Scientist: What surface does this nanobody cover?

Colleague: A patch of helices and loops on the ATP-binding domain of a Synechococcales ABC transporter, possibly a manganese transporter. All structures and binding changes here are computed, not measured.

Scientist: The target sequence is MESINYQNYRIDAENICVDYNGKVALYDANLRLKPGQICGLVGMNGAGKTTFFNALTGFVNISKGKIRINGESLRSAQKDQTIAYVPQNEGIDSQFPISVWDVVMMGRYGSMNIFRCPRESDVQAVKDAIERVDLTDHLSTPIGNLSGGQRKRTFLARAIAQRASILLLDEPFSGVDIRTEKLISELFIQFKNEGKTILLSTHDMIHVREFCDLVLLINKTVVAYGETSEVFTPENITTTFGGISPDFLFGPES

The starting nanobody is EVQLVESGGGLVQPGGSLRLSCAASGRTDGILAMGWFRQAPGKGRELVASIWASFGETYYPDSVEGRFTISRDNAKRMVYLQMNSLRAEDTAVYYCAAPRVLPNLGIEYYWGQGTQVTVSS

A model of the two together, with the target as the first chain:
């Protein structure tokens, strides 16, 4: 007789531990997100935020715990390109002048290479993604010639072109002008309506209160996790940042 | 893993021409561009041409613009550098290079072994 104990989490990370040669970077970290949820990952530098992103992308191995993506293994999610990662800074070396089109096409890399033409579906996905971030007039523009906001929008378009159901965003509002901030905000609404799951890191408390349904306060482990209105309180914020560095309580500079 | 092998270097007189070839073997998925770099004795490596999969977009620095042409042959898995109107300052070891885009991090570069081009009377 089968017993169905069913949970429809898109991201289900249970008791995650990561260490680097005996130095603990993350321990007993938990996160459960459903389709259409936006979660803010908040903590000091060195609190495990990047480590948590690296564990969820499979870039580092976990020492304990379990990660399930749509009920499947992390390896299956990687194969299906379910997770798109948008780093804070461009990770692209400028040795090659790379255009907006080329960066966005990287989201389709599993379906093309230098010696094959892109499929029609790849071209259409890239066109749609570039249009959604308002960069249609910049297709051939090298990313080195873009403003910081235009560059951020290019990397968002790459994630859109991947058609991932999960977006991991590292400081998506950092260093952008007001126009780009508004566009990113509108994109988040669209992504949520499409049922996408978003995990973003930020130190901007206004963005956490405005966009995040859930917040995870982290200091190498979970300090607090839940609905933003219930968890994102002065007491929990002080615990997350207290005794380490007061500079995080005052603004964008570390 | 991709392997890049250059050929076509040699000795040529000023004003002459050479055509370099780069054969790519192995897995090329995730490689959306290829290019040519050169390194003269005692100098750093510099990009002299690149070609991109999407538009076939090419790039040349001012020092070689109008004299060098990069092209590709998809069936043969080859990238070529046609060098015309060669000058003494074009003397260098020429390297074929290919960036591979990693799924969630930067770019990994693959390099050939290099081929010598010498321009002298």

Numbering is sequential along each chain, with no antibody scheme. Would valine in place of the binder's Ile107 hurt binding?

Colleague: No, it likely has no real effect on predicted binding. The starting design has no reliable placement on the target, and this CDR3 valine only grazes target Ile92. Ile107 stays.

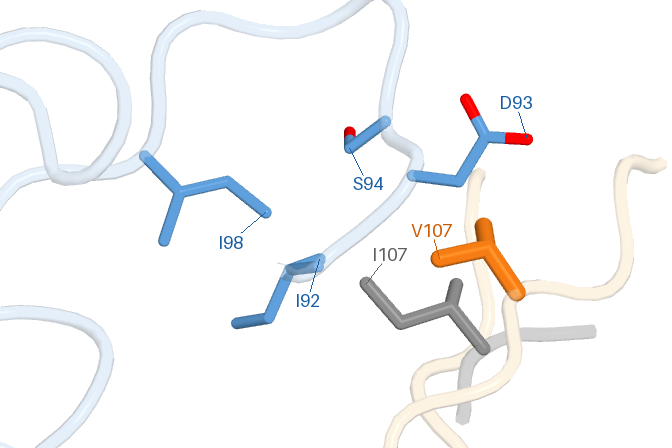
Valine (orange) in place of Ile107 (gray), with target Ile92, Asp93, Ser94 and Ile98 in blue. Throughout, dashed lines are the polar contacts of just the one model drawn; the description keeps to bonds found in a majority of the models.

Scientist: Does phenylalanine in place of Leu105 make it bind better?

Colleague: Yes, predicted binding rises sharply. This CDR3 ring settles against target Met106, Gly107, Tyr109 and Arg158. A broad, flat side chain probably anchors the previously uncertain interface in this pocket. This becomes the best design so far.

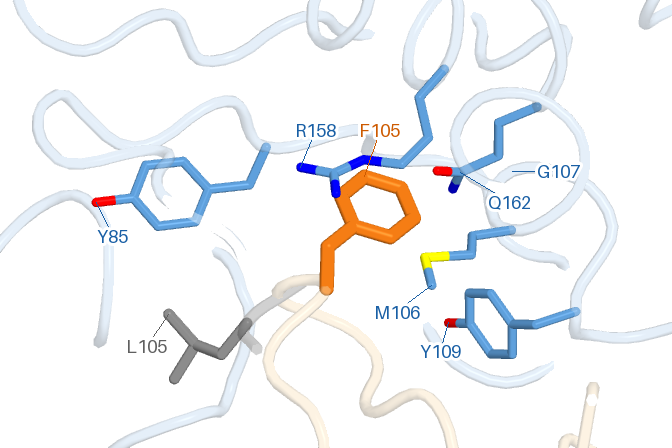
Phenylalanine in place of Leu105, with the old binder overlaid on the new pose, near target Met106, Tyr109 and Arg158.

Scientist: Arginine in place of Gly106: good idea or bad?

Colleague: Good idea; predicted affinity rises, and it is carried forward. The CDR3 glycine has no lasting contact, whereas arginine reaches target Phe59. Arginine often lies favorably against aromatic rings, though a new hydrogen bond from binder Ser54 to target Trp101 may also contribute.

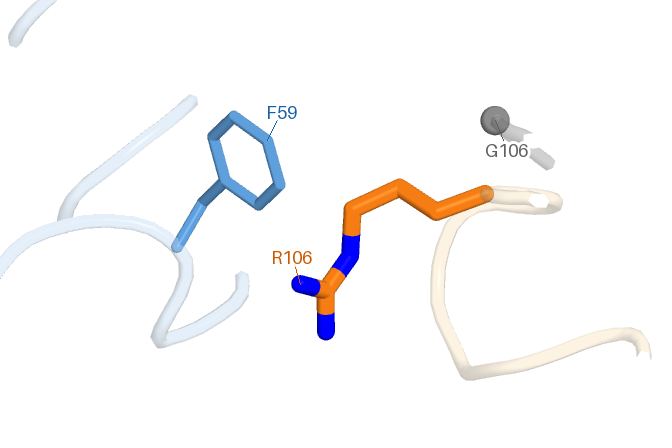
Arginine in place of Gly106, with target Phe59.

Scientist: Does glutamine in place of Phe105 make a better or a worse binder?

Colleague: A far worse one, by prediction. Glutamine touches target Tyr85 and makes a backbone hydrogen bond to Arg158, but the ring's packing disappears. New hydrogen bonds apparently cannot replace it, so Phe105 stays.

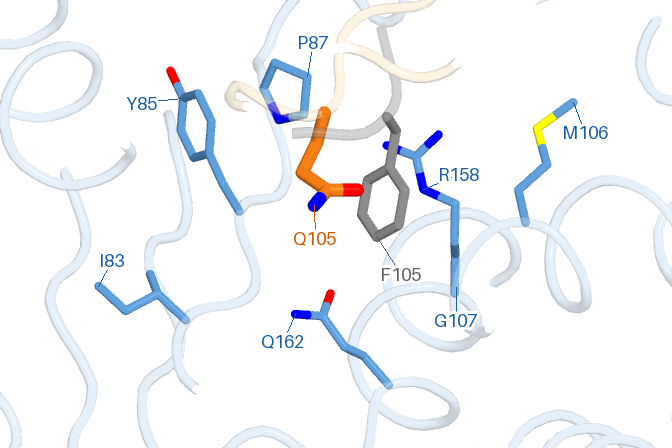
Glutamine in place of Phe105, with target Tyr85, Met106 and Arg158.

Scientist: True or false: leucine in place of Pro99 strengthens binding.

Colleague: True, modelled binding improves. Both residues contact target Phe96 from CDR3, but binder Leu32 now gains target Met105 and Tyr109. Releasing proline's backbone constraint may let the loops settle better. The best design so far now carries Leu99, Phe105 and Arg106.

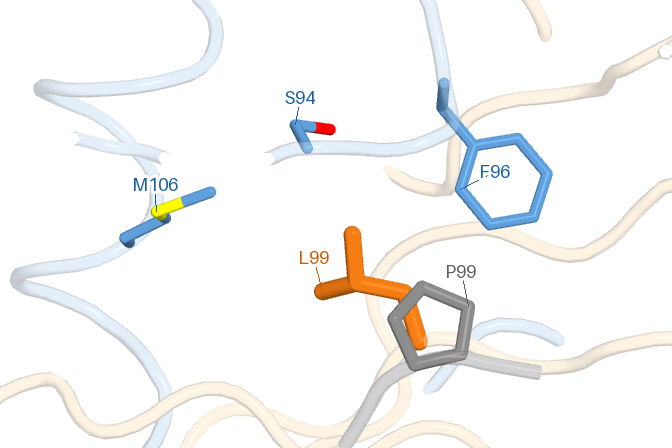
Leucine in place of Pro99, with target Ser94, Phe96 and Met106.

Scientist: Can I order valine in place of Gly35 without worrying about losing binding?

Colleague: No, binding is expected to drop steeply. This CDR1 glycine only brushes target Phe96. Valine presses against it, while binder Leu32 loses target Met105 and Tyr109, and binder Met34 loses target Phe115. The added bulk seems to shift CDR1, so glycine remains.

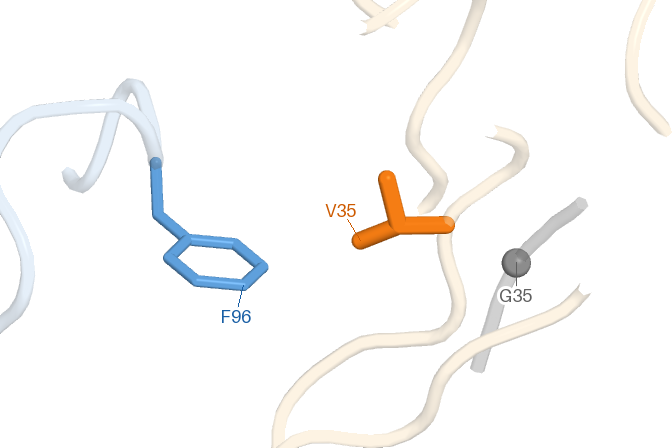
Valine in place of Gly35, with target Phe96.

Scientist: Would valine in place of Ser50 hurt?

Colleague: Yes, it's predicted to hurt. Either side chain meets target Phe96 from CDR2. Binder Trp52 gains contacts while Leu32 loses target Tyr109, so the cause is unclear, though branching may fit poorly here. Serine stays.

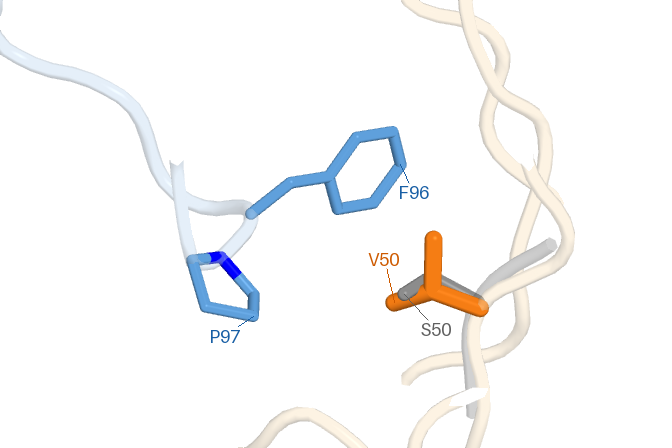
Valine in place of Ser50, with target Phe96 and Pro97.

Scientist: Does tyrosine in place of Ser50 improve binding?

Colleague: No, it is predicted to bind worse than the best design so far. Tyrosine keeps target Phe96 and adds packing and a hydrogen bond at Pro97, but binder Pro103 and Phe105 lose target Gln78 and Gln162, respectively. Both rounds suggest that position 50 suits a small residue.

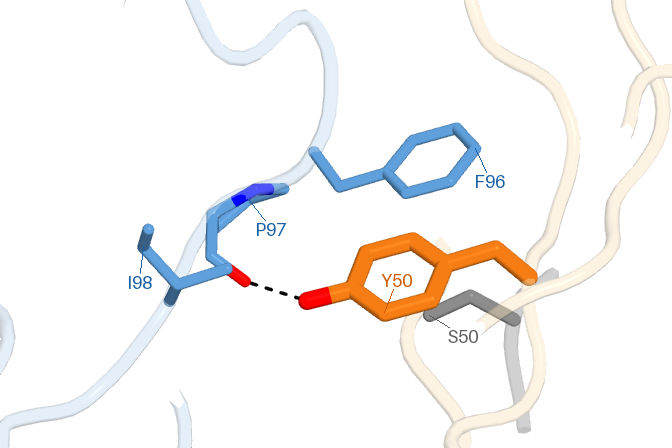
Tyrosine in place of Ser50, with target Phe96, Pro97 and Ile98.

Scientist: Glycine in place of Tyr59: good idea or bad?

Colleague: Bad idea; computed binding drops. This CDR2 tyrosine rests on target Pro97, and glycine keeps no stable contact. Aromatic rings pair well with proline, so losing that pairing plausibly explains the drop.

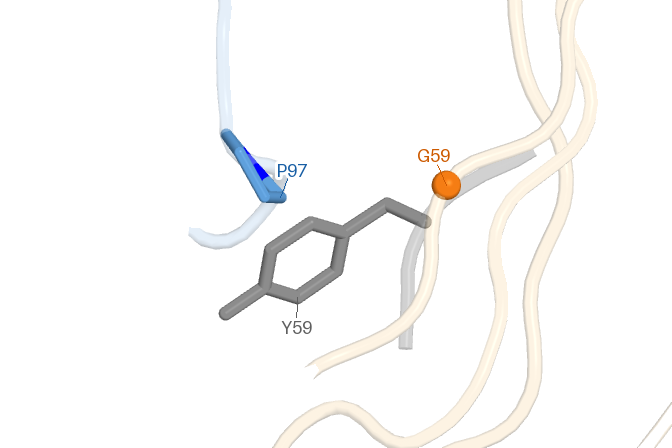
Glycine in place of Tyr59, with target Pro97.

Scientist: Could you assess whether leucine in place of Phe105 now gives a better or a worse binder?

Colleague: A worse binder, in the predictions. Leucine holds target Tyr109 and Arg158 but gives up Met106, Gly107, Ala159 and Gln162. Being hydrophobic seems insufficient without the ring's breadth, so phenylalanine is retained.

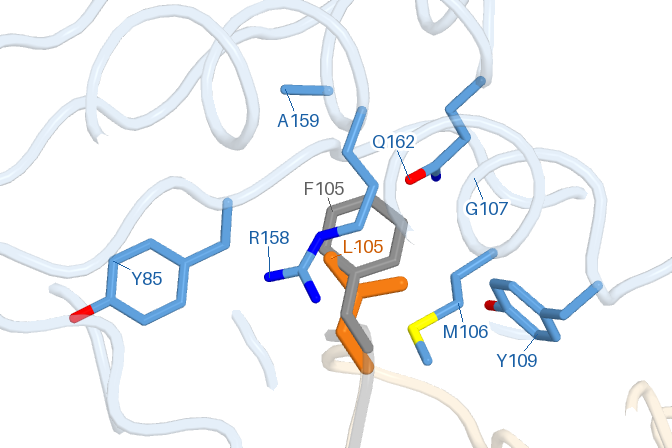
Leucine in place of Phe105, with target Met106, Gly107, Tyr109, Arg158, Ala159 and Gln162.

Scientist: True or false: phenylalanine in place of Ile107 strengthens binding.

Colleague: False; predicted binding weakens. The ring keeps isoleucine's contact with target Met106 and adds Ile92, Asp93 and Ser94. However, binder Asn104 loses its hydrogen bond to the target Thr57 backbone, and binder Leu32 and Pro103 lose some packing. Making room for the ring may displace them.

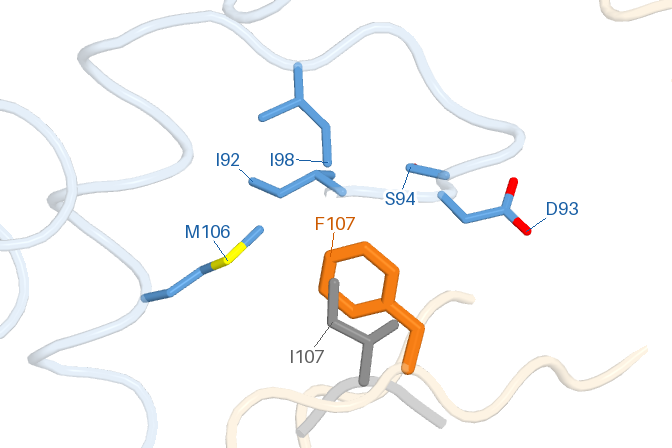
Phenylalanine in place of Ile107, with target Ile92, Asp93, Ser94 and Met106.

Scientist: Can I order leucine in place of Phe55 without losing binding?

Colleague: Yes, binding is expected to hold steady. This CDR2 position keeps target Trp101 and lets go of Val123, suggesting that the ring is dispensable. With no clear gain, Phe55 stays.

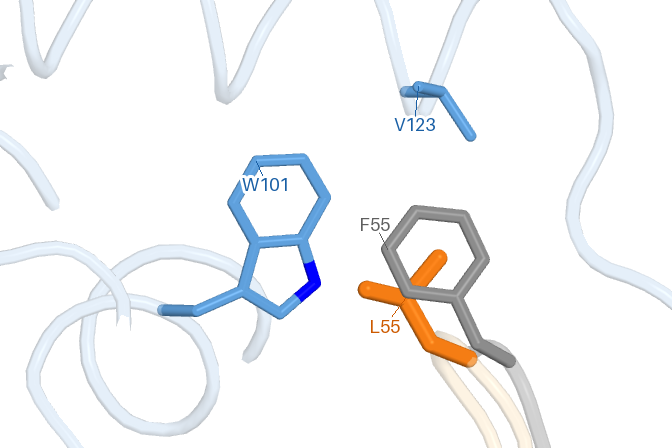
Leucine in place of Phe55, with target Trp101 and Val123.

Scientist: Would isoleucine in place of Gly35 hurt how the binder sticks?

Colleague: Yes, it's predicted to hurt badly. Like valine, it makes fuller contact with target Phe96 while binder Leu32 and Met34 lose the same partners. Glycine probably leaves space that the target's ring needs.

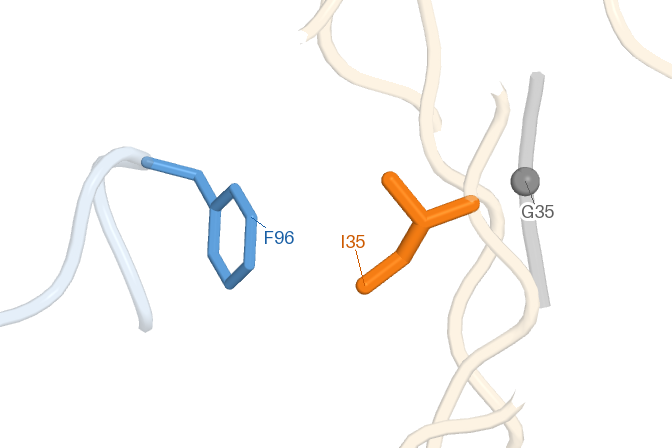
Isoleucine in place of Gly35, with target Phe96.

Scientist: Does tyrosine in place of Leu32 make it bind better?

Colleague: No, modelled binding is much worse. This CDR1 leucine nestles among target Met105, Met106, Tyr109 and Met112. Tyrosine keeps the methionines but loses target Tyr109, and binder Phe105 and Ile107 each lose packing. The longer, polar-tipped ring may fit this hydrophobic patch poorly.

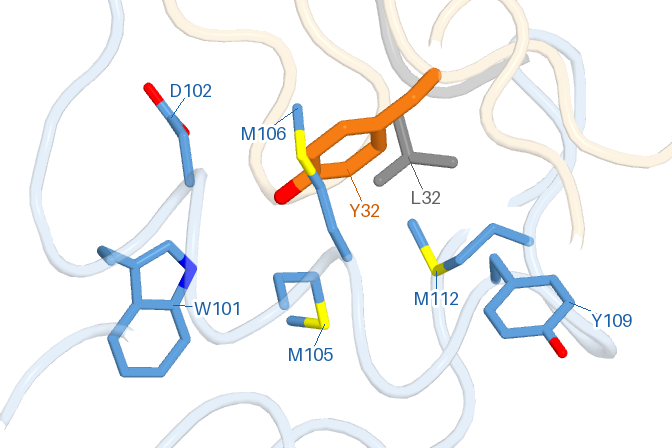
Tyrosine in place of Leu32, with target Met105, Met106, Tyr109 and Met112.

Scientist: Tyrosine in place of Ile31: good idea or bad?

Colleague: Bad idea; predicted binding falls sharply. Both side chains touch target Ile114, but with tyrosine the backbone-to-backbone hydrogen bond to it disappears, and neighboring binder Leu32 loses contacts. The larger residue probably pulls CDR1 out of alignment with that target loop.

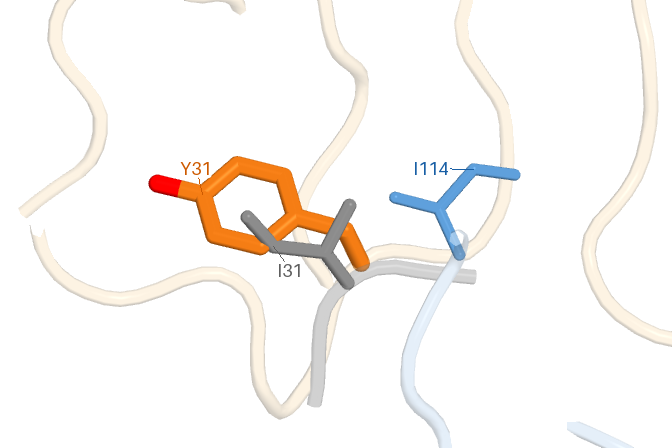
Tyrosine in place of Ile31, with target Ile114.

Scientist: Does threonine in place of the binder's Tyr109 make a better or a worse binder?

Colleague: A far worse one, as modelled. This CDR3 tyrosine lies against target Gln95 and Phe96 and hydrogen-bonds to the Gln95 backbone. Threonine merely skims Phe96. It also has a hydroxyl, but seems too short to do either job.

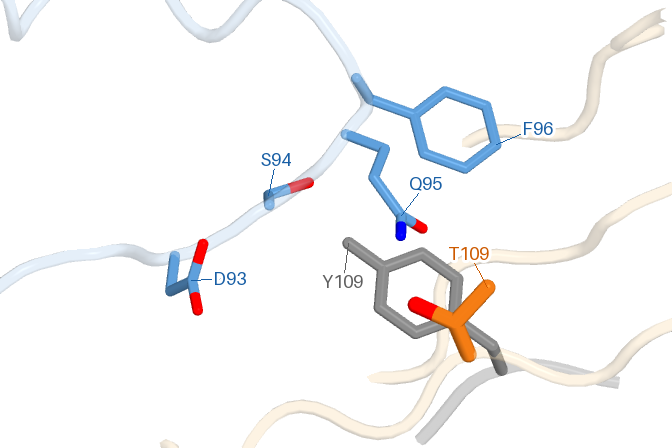
Threonine in place of binder Tyr109, with target Gln95 and Phe96.

Scientist: Which design is best overall?

Colleague: The one with leucine in place of Pro99, phenylalanine in place of Leu105 and arginine in place of Gly106. It is predicted to bind far better than the start, with a confidently modelled interface. Its sequence is EVQLVESGGGLVQPGGSLRLSCAASGRTDGILAMGWFRQAPGKGRELVASIWASFGETYYPDSVEGRFTISRDNAKRMVYLQMNSLRAEDTAVYYCAALRVLPNFRIEYYWGQGTQVTVSS

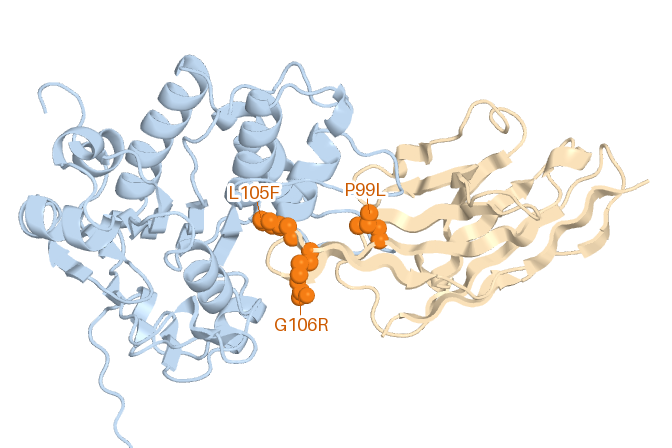
The final complex, with the target pale blue, the binder pale orange and the substituted side chains as orange spheres.

Scientist: So what does this target want from a binder?

Colleague: The predictions favor an aromatic ring at binder position 105, filling the pocket around target Met106, Tyr109 and Arg158. Around target Gln95, Phe96 and Pro97, they favor the binder's Leu99 and its tyrosines at 59 and 109, with small residues at 35 and 50. In CDR1, they prefer aliphatic Ile31 against target Ile114 and Leu32 against the methionine patch.

Arginine is favored over glycine at binder position 106, although its contact with target Phe59 is not evident in the final interface, and position 55 accepts leucine or phenylalanine. The predictions argue against shrinking the rings at binder positions 59, 105 and 109, or adding bulk at 31, 32, 35, 50 and 107, where any local gain comes with lost contacts elsewhere.